# Side-chain substitutions in a nanobody against a Bacillota DNA binding domain

The starting design was a 125-residue nanobody that sat on a largely helical surface of its target, a methylated-DNA-[protein]-cysteine S-methyltransferase DNA binding domain-containing protein from Bacillota. All structures and binding outcomes here are computational predictions, and none was tested experimentally.

Target sequence: MNAFTKNAVEIIQSIPEGKVMTYGQIAALAGSPRGARQVVRILHSMSRKYKLCWHRVVSAQGKISIKDEEGYRLQIMLLQDEGVVVTNDGYVDLQQYGA

Starting nanobody: QVQLVESGGGVVQPGRSLRLSCAASGSISSFLRVGWYRQAPGKQRELVASISISTSRTNYADSVKGRFTISRDNSKNTMYLQMNSLKPEDTAVYYCYAPPPGGFPGRRSNNGVYWGQGTQVTVSS

Co-folded model of the target and the binder:
Amino acid sequence: MNAFTKNAVEIIQSIPEGKVMTYGQIAALAGSPRGARQVVRILHSMSRKYKLCWHRVVSAQGKISIKDEEGYRLQIMLLQDEGVVVTNDGYVDLQQYGA
Amino acid sequence: QVQLVESGGGVVQPGRSLRLSCAASGSISSFLRVGWYRQAPGKQRELVASISISTSRTNYADSVKGRFTISRDNSKNTMYLQMNSLKPEDTAVYYCYAPPPGGFPGRRSNNGVYWGQGTQVTVSS
Repeated sequence: MNAFTKNAVEIIQSIPEGKVMTYGQIAALAGSPRGARQVVRILHSMSRKYKLCWHRVVSAQGKISIKDEEGYRLQIMLLQDEGVVVTNDGYVDLQQYGA
Repeated sequence: QVQLVESGGGVVQPGRSLRLSCAASGSISSFLRVGWYRQAPGKQRELVASISISTSRTNYADSVKGRFTISRDNSKNTMYLQMNSLKPEDTAVYYCYAPPPGGFPGRRSNNGVYWGQGTQVTVSS
């Protein structure tokens, strides 16, 4: 596992319950500010193995952007379960819920 | 691999209580949260209550705060929803649910939430 991937996994694992980070924020903290797409790939390949709380990761401006309808609803449900407010349009207030 | 079975629903008068149970047939110790959703006819499923497996921190819908209590019995792999002061608007099918950790959705992913079959709660005079 390369250094960027190891860092991204650790950062995602550190997101507290009731808080979120963006893909870009994780990429920057992991050492590659332009690596948001790589963070998405890490979530696809490693979330099950490393038990990553992928639901705590949102796109820019706090948007829930999973295209799969079941996944979109699941992310909202998991965030709401932790007390995070999600708007009808699928946004999370990053000033309130940003980690 | 996890099966959830609800029980305890029924028909009751306003102001009465019911206790719902959800027995899990597999280990949920690695899950983050478990809880209850409900769905009234013609409405979307809505969160009722949830509880963190590791911390026991609870979260409740505003409409049930102070009336409903979620709890777990670790020795029986069972969770409960105590529903007091029931109102006609609490009428719904109640589902227990358990989202598995770690699966990122998409691409033929079956990383969906485990749901029970549901138990009917009807509150009417």

Residues are numbered sequentially along each chain, without an antibody numbering scheme.

The nanobody's CDR3 loop lay across the target's helices. Its Phe104 packed against target Leu43, His44 and Trp54, and its Pro105 against target Trp54, Ile66 and Gly71. The backbones of Gly102 and Gly103 hydrogen-bonded to target Arg48 and Trp54, respectively. In CDR1, Arg33 formed a salt bridge with target Glu17 and a hydrogen bond to the backbone of target Asp81, while framework residues Tyr37 and Trp115 rested on target Met77.

Each round altered the working design, meaning the best so far, and was judged against it.

## Round 1: Pro105→Thr

Pro105→Thr in CDR3 was predicted to weaken binding. Proline had packed against target Trp54, Ile66 and Gly71, whereas the threonine variant could not be placed reliably. The compact, nonpolar ring may both fit this patch and steady the loop. Proline was kept.

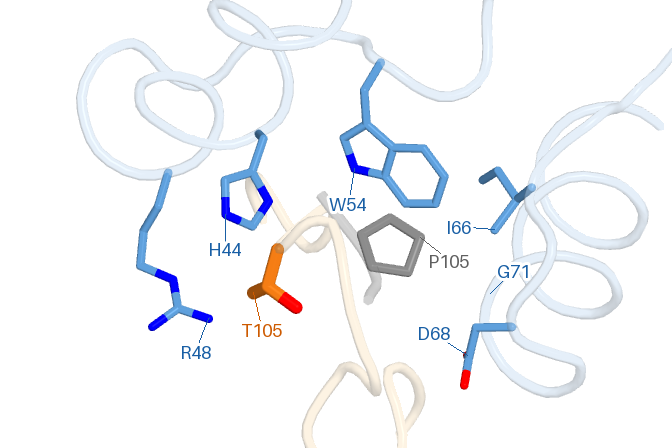
Pro105→Thr near target Trp54, Ile66 and Gly71, with the old side chain in gray, the new one in orange and target residues in blue. Dashes in these pictures mark polar contacts in a single prediction; only those that persist from model to model count as bonds in the text.

## Round 2: Leu32→Gly

Binding was predicted to diminish with Leu32→Gly. This CDR1 leucine had rested on target Cys53, and without it the binding geometry became uncertain. Glycine removes a hydrophobic side chain and loosens the backbone, either of which could explain the result. Leucine stayed.

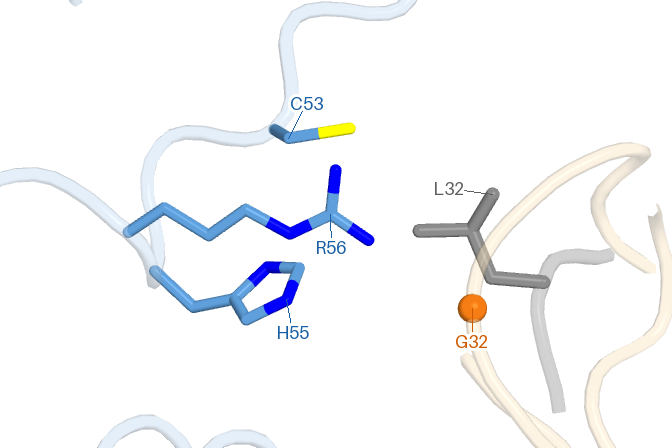
Leu32→Gly beside target Cys53, His55 and Arg56.

## Round 3: Gly102→Val

The CDR3 substitution Gly102→Val was predicted to be neutral. Glycine had made a backbone-to-backbone hydrogen bond with target Arg48, while valine's backbone bonded to target Trp54 instead. Exchanging one main-chain bond for another apparently offered no net gain, and valine was not adopted.

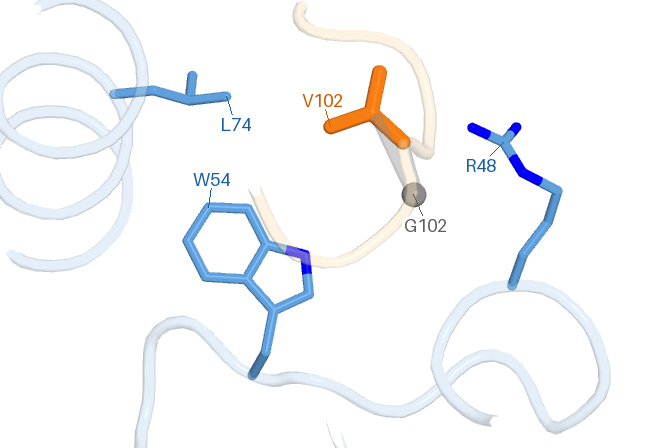
Gly102→Val near target Arg48, Trp54 and Leu74, with the old binder overlaid on the new pose.

## Round 4: Gly102→Lys

Gly102→Lys was predicted to be deleterious. No dependable pose replaced the one in which glycine bonded to target Arg48. Since valine had been tolerated, merely having a side chain was unlikely to be the problem. Lysine's length, or its positive charge near target Arg48 and Lys51, may have been. Glycine remained.

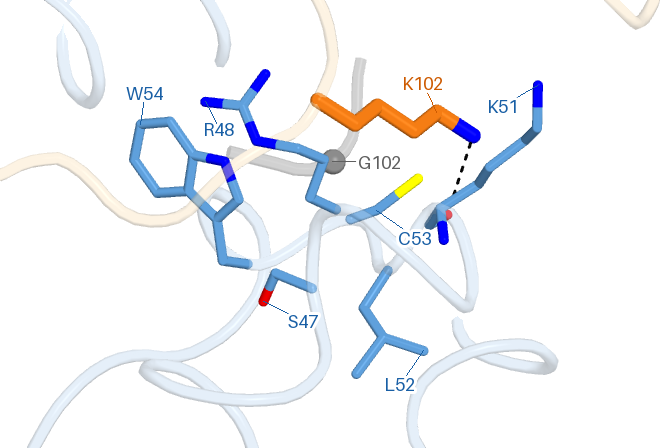
Gly102→Lys among target Arg48, Lys51 and Trp54.

## Round 5: Ser52→Arg + Gly102→Gln

Together, Ser52→Arg + Gly102→Gln were predicted to weaken binding. Ser52 in CDR2 had only grazed target Glu17, and Gly102 had bonded to the backbone of target Arg48. Arginine could in principle pair with the glutamate, but the complex was too uncertain to show this or to implicate either substitution. Both were dropped.

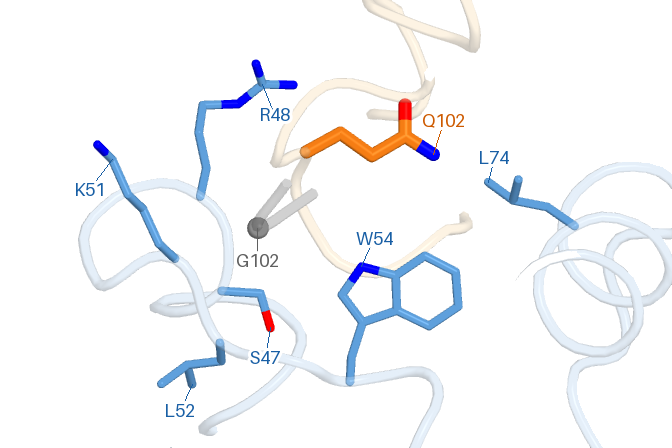
Gly102→Gln near target Ser47, Arg48 and Trp54.

## Round 6: Ser50→Arg

Ser50→Arg in CDR2 was predicted to be harmful. Serine had sat against target Asp81, and the arginine variant found no convincing placement. Although its charge complements aspartate, arginine may simply be too large for this spot. Serine was retained.

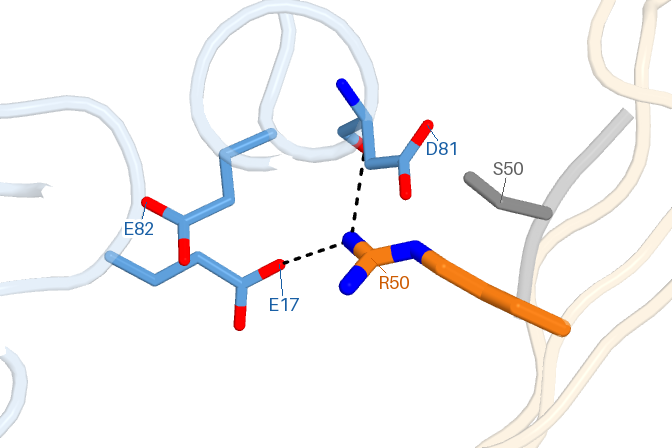
Ser50→Arg near target Glu17, Asp81 and Glu82.

## Round 7: Phe104→Tyr

Phe104→Tyr in CDR3 was predicted to strengthen binding greatly. Tyrosine preserved the packing on target Leu43, His44 and Trp54 and also reached target Ser47. Its hydroxyl may suit the polar rim of this hydrophobic site.

The pose also shifted, so the gain may not have been purely local. The binder's Arg57 gained a hydrogen bond to target Gln80, its Arg33 traded packing on target Asp81 for Leu74, and its Tyr37 moved from target Met77 to Glu70. Tyr104 entered the working design.

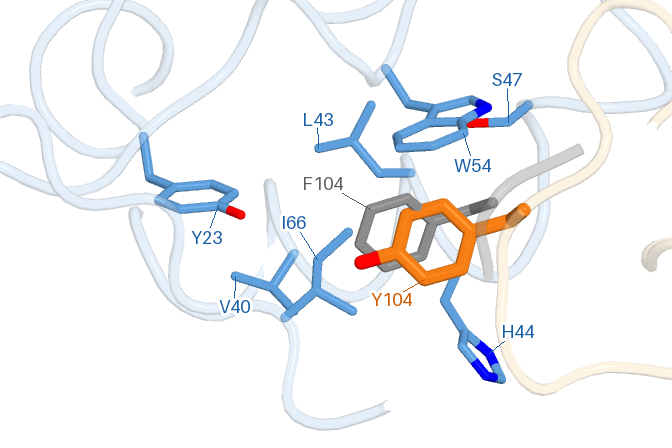
Phe104→Tyr among target Leu43, His44, Ser47 and Trp54.

## Round 8: Gly103→Tyr

A boost in binding was predicted for Gly103→Tyr. This CDR3 position kept its backbone hydrogen bond to target Trp54, and the new ring packed on target Leu74. Covering that leucine plausibly outweighed the losses elsewhere: the binder's Arg33 left target Leu74, Ser50 left target Met77, and Arg107 lost its hydrogen bond to target His44. Tyr103 was carried forward.

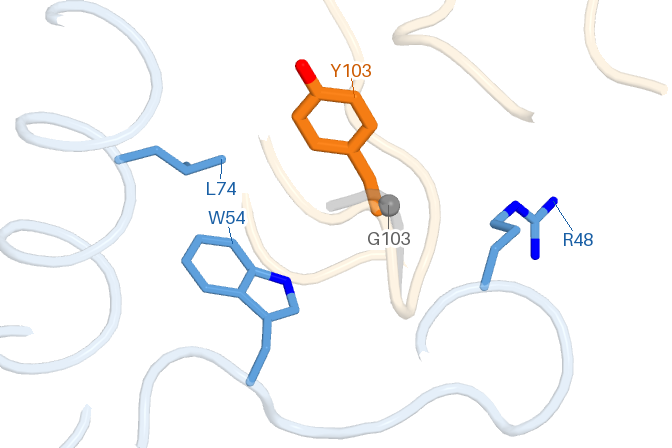
Gly103→Tyr beside target Arg48, Trp54 and Leu74.

## Round 9: Pro105→Tyr

Pro105→Tyr was predicted to diminish binding sharply. Tyrosine still touched target Gly71 but gave up Trp54 and Ile66, lying instead against target Asp68, Glu70 and Leu74. Hydrogen bonds from the binder's Arg57 to target Gln80 and from the Pro101 backbone to target Arg48 also disappeared. As with threonine, proline's shape and rigidity seemed hard to replace, and it stayed.

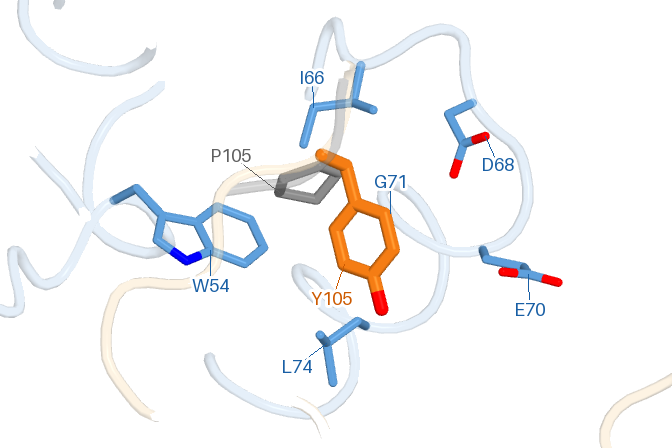
Pro105→Tyr near target Trp54, Ile66, Asp68, Glu70 and Leu74.

## Round 10: Pro100→Tyr

Pro100→Tyr in CDR3 was predicted to be strongly deleterious. Proline had packed on target Arg48, whereas tyrosine packed on and hydrogen-bonded to target Lys51. The pose shifted, moving the binder's Leu32 from target Leu78 to Cys53. Its Arg33 left target Met77 and Leu78 for a salt bridge with target Glu17 and a bond to the Asp81 backbone.

Lost hydrophobic packing around target Leu78 may have cost more than the polar contacts returned. The working design was unchanged.

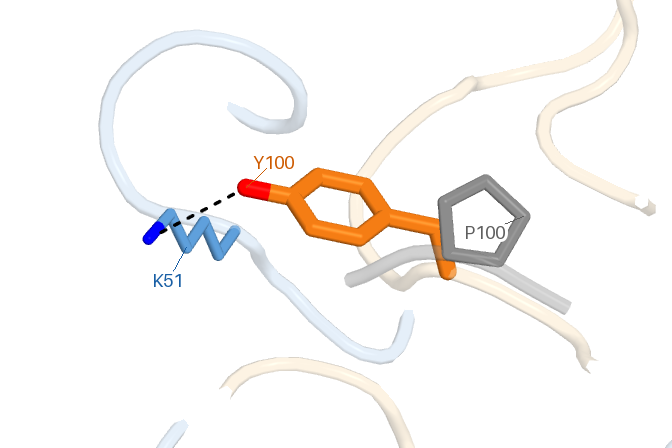
Pro100→Tyr beside target Lys51, with the old binder overlaid on the new pose.

## Round 11: Arg33→Ile + Tyr97→Ser

A large weakening of binding was predicted for Arg33→Ile + Tyr97→Ser. Isoleucine kept arginine's packing on target Met77 and Leu78 but lost the salt bridge to target Asp81. The binder's Arg57 also left target Gln80, although Ser52 gained a hydrogen bond to target Asp81.

Neither residue at CDR3 position 97 touched the target steadily. The missing charge is a plausible cause, but removing the tyrosine could also have unsettled the loop. Neither substitution was kept.

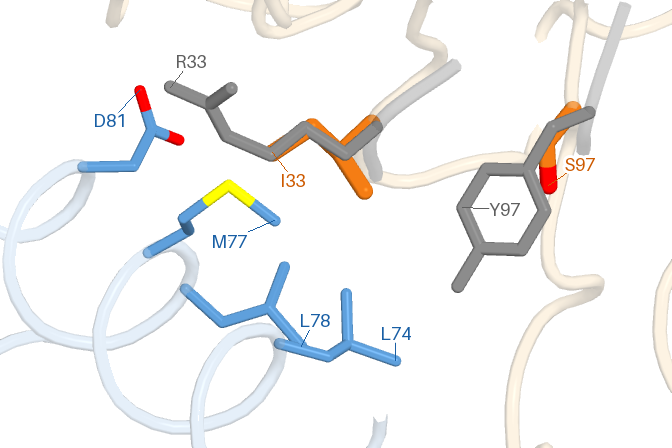
Arg33→Ile + Tyr97→Ser near target Met77, Leu78 and Asp81.

## Round 12: Gly102→Tyr + Asn111→Arg

Gly102→Tyr + Asn111→Arg, both in CDR3, were predicted to be very harmful. Tyr102 kept the backbone bond to target Arg48 and added packing on target Lys51, Leu52 and Cys53. Asn111 had rested on target Arg48, but its replacement made no lasting contact, perhaps because like charges repel.

The binder's Tyr103 replaced Pro100 against target Arg48, and Arg57 lost its bonds to target Gln80 and Asp81. The two substitutions' effects could not be separated, and both were discarded.

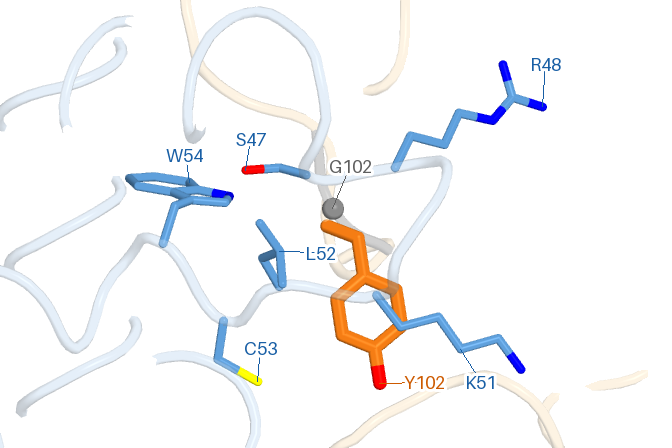
Gly102→Tyr near target Arg48, Lys51, Leu52 and Cys53.

## Round 13: Arg57→His + Tyr104→Trp

Binding was predicted to weaken markedly with Arg57→His + Tyr104→Trp. In CDR2, arginine had hydrogen-bonded to target Gln80 and formed a salt bridge with target Asp81, while the shorter histidine merely brushed Asp81. Tryptophan retained tyrosine's packing on target Leu43, His44 and Trp54, but the binder's Pro101 lost its backbone bond to target Arg48. Either substitution could have contributed, and neither was adopted.

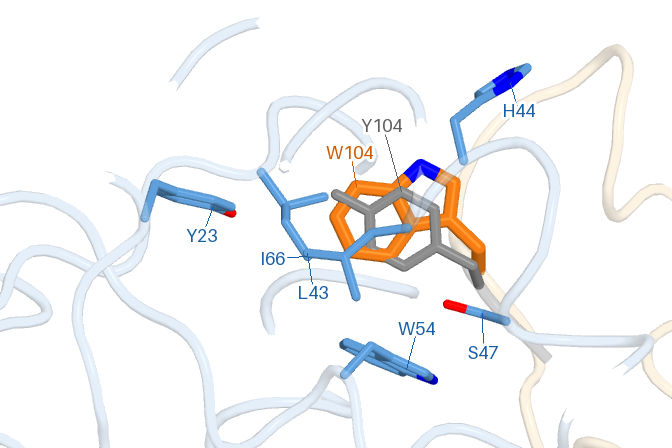
Tyr104→Trp among target Leu43, His44 and Trp54.

## Round 14: Arg57→Ser + Asn111→His

Arg57→Ser + Asn111→His were predicted to diminish binding severely. Serine lost arginine's bonds to target Gln80 and Asp81, and histidine did not maintain asparagine's contact with target Arg48. The Pro101 backbone bond to that arginine was again lost. These paired results suggested that the binder's Arg57 mattered for its reach and charge, though it was never changed alone. Both original residues remained.

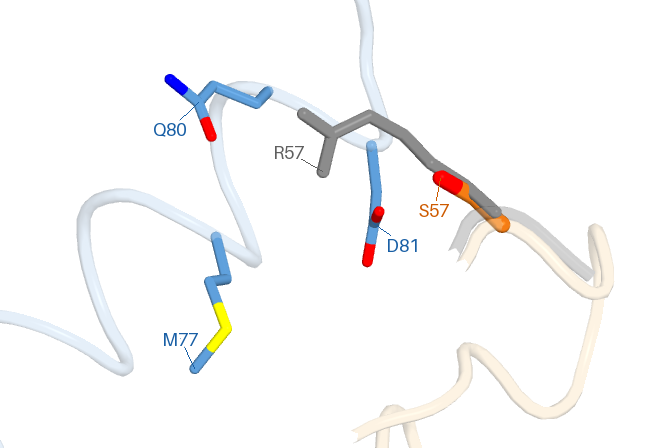
Arg57→Ser near target Met77, Gln80 and Asp81.

## Round 15: Gly102→Ser + Pro105→Tyr

The pair Gly102→Ser + Pro105→Tyr was predicted to be highly deleterious. Glycine had bonded to target Arg48 and proline had packed on target Trp54, Ile66 and Gly71, but this variant had no trustworthy pose. Tyr105 alone had already been predicted to do much harm, and serine evidently did not rescue it. The pair was set aside.

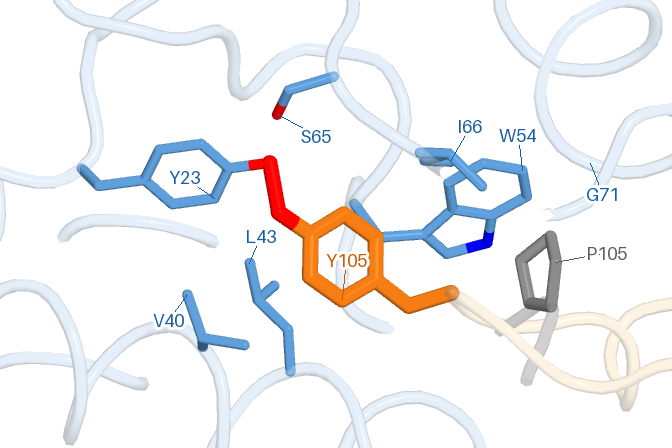
Pro105→Tyr near target Trp54, Ile66 and Gly71.

## Round 16: Pro99→Tyr + Pro100→Tyr

Pro99→Tyr + Pro100→Tyr in CDR3 were predicted to be beneficial. Pro99 had packed on target Leu74, whereas Tyr99 packed on target Leu78 and hydrogen-bonded to target Trp54. Tyr100 exchanged target Arg48 for Lys51, and the pose shifted as in round 10, with the binder's Leu32 and Arg33 leaving target Leu78 for Cys53 and Glu17, respectively.

Tyr99 was the only difference from that earlier variant, so it accounted for the reversal, plausibly by covering the vacated leucine. It was never tried without Tyr100. Both joined the working design.

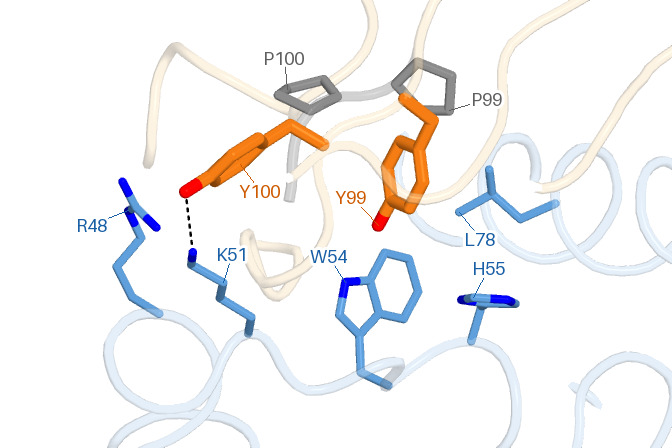
Pro99→Tyr + Pro100→Tyr near target Lys51, Trp54 and Leu78, with the old binder overlaid on the new pose.

## Round 17: Ser50→Phe

Ser50→Phe was predicted to weaken binding substantially. Serine now hydrogen-bonded to the backbone of target Asp81, but phenylalanine could only pack against that residue. The binder's Arg33 traded its bond to the Asp81 backbone for a salt bridge, Leu47 lost contact with Asp81, and Thr55 lost its hydrogen bond to target Glu17. Like arginine earlier, the bulky ring probably crowded a close polar network. Serine stayed.

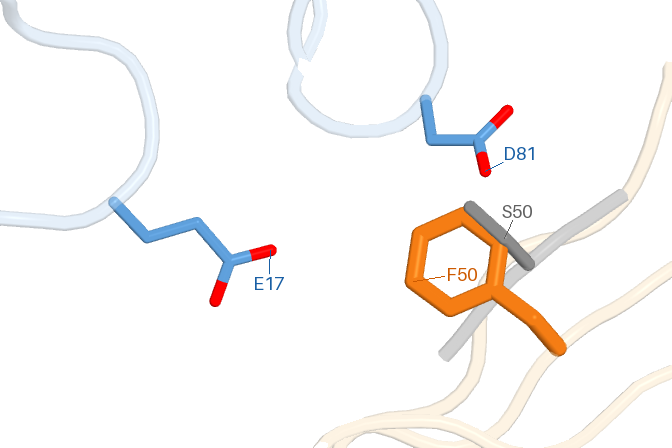
Ser50→Phe near target Glu17 and Asp81.

## The resulting design

The best design overall came from round 16 and carried Pro99→Tyr + Pro100→Tyr + Gly103→Tyr + Phe104→Tyr. It was predicted to bind far more strongly than the starting nanobody, with a confidently modelled interface.

Final nanobody: QVQLVESGGGVVQPGRSLRLSCAASGSISSFLRVGWYRQAPGKQRELVASISISTSRTNYADSVKGRFTISRDNSKNTMYLQMNSLKPEDTAVYYCYAYYPGYYPGRRSNNGVYWGQGTQVTVSS

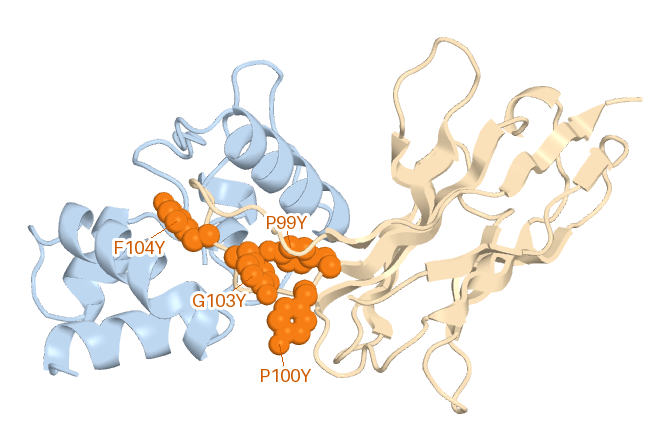
The whole final complex, with the target in pale blue, the binder in pale orange and side chains that differ from the start as orange spheres.

## What this target wants from a binder

The predictions favor an aromatic CDR3 gathered around target Trp54. Tyrosine at binder position 104 suits the site formed with target Leu43 and His44, and compact Pro105 suits target Ile66 and Gly71. Tyr103 keeps a backbone bond to target Trp54 while adding packing, finally against target Arg48. Tyr100 engages target Lys51 but was favored only alongside Tyr99, which covers target Leu78. Glycine suffices for the backbone bond at position 102, where valine was tolerated in the starting design.

Around target Glu17, Gln80 and Asp81, the predictions favor polar partners: long, positive Arg33 and Arg57, supported by Thr55, Asn59, Tyr97 and a small serine at position 50. The evidence for the arginines comes from their contacts and from paired substitutions. Nonpolar packing completes the interface, with the binder's Leu32 on target Cys53 and its Tyr37 and Trp115 on target Met77.

The predictions argue against bulk at binder position 50, lysine at 102, glycine at 32, and threonine or tyrosine in place of Pro105. They also caution against gaining a local contact at the price of established packing and hydrogen bonds elsewhere.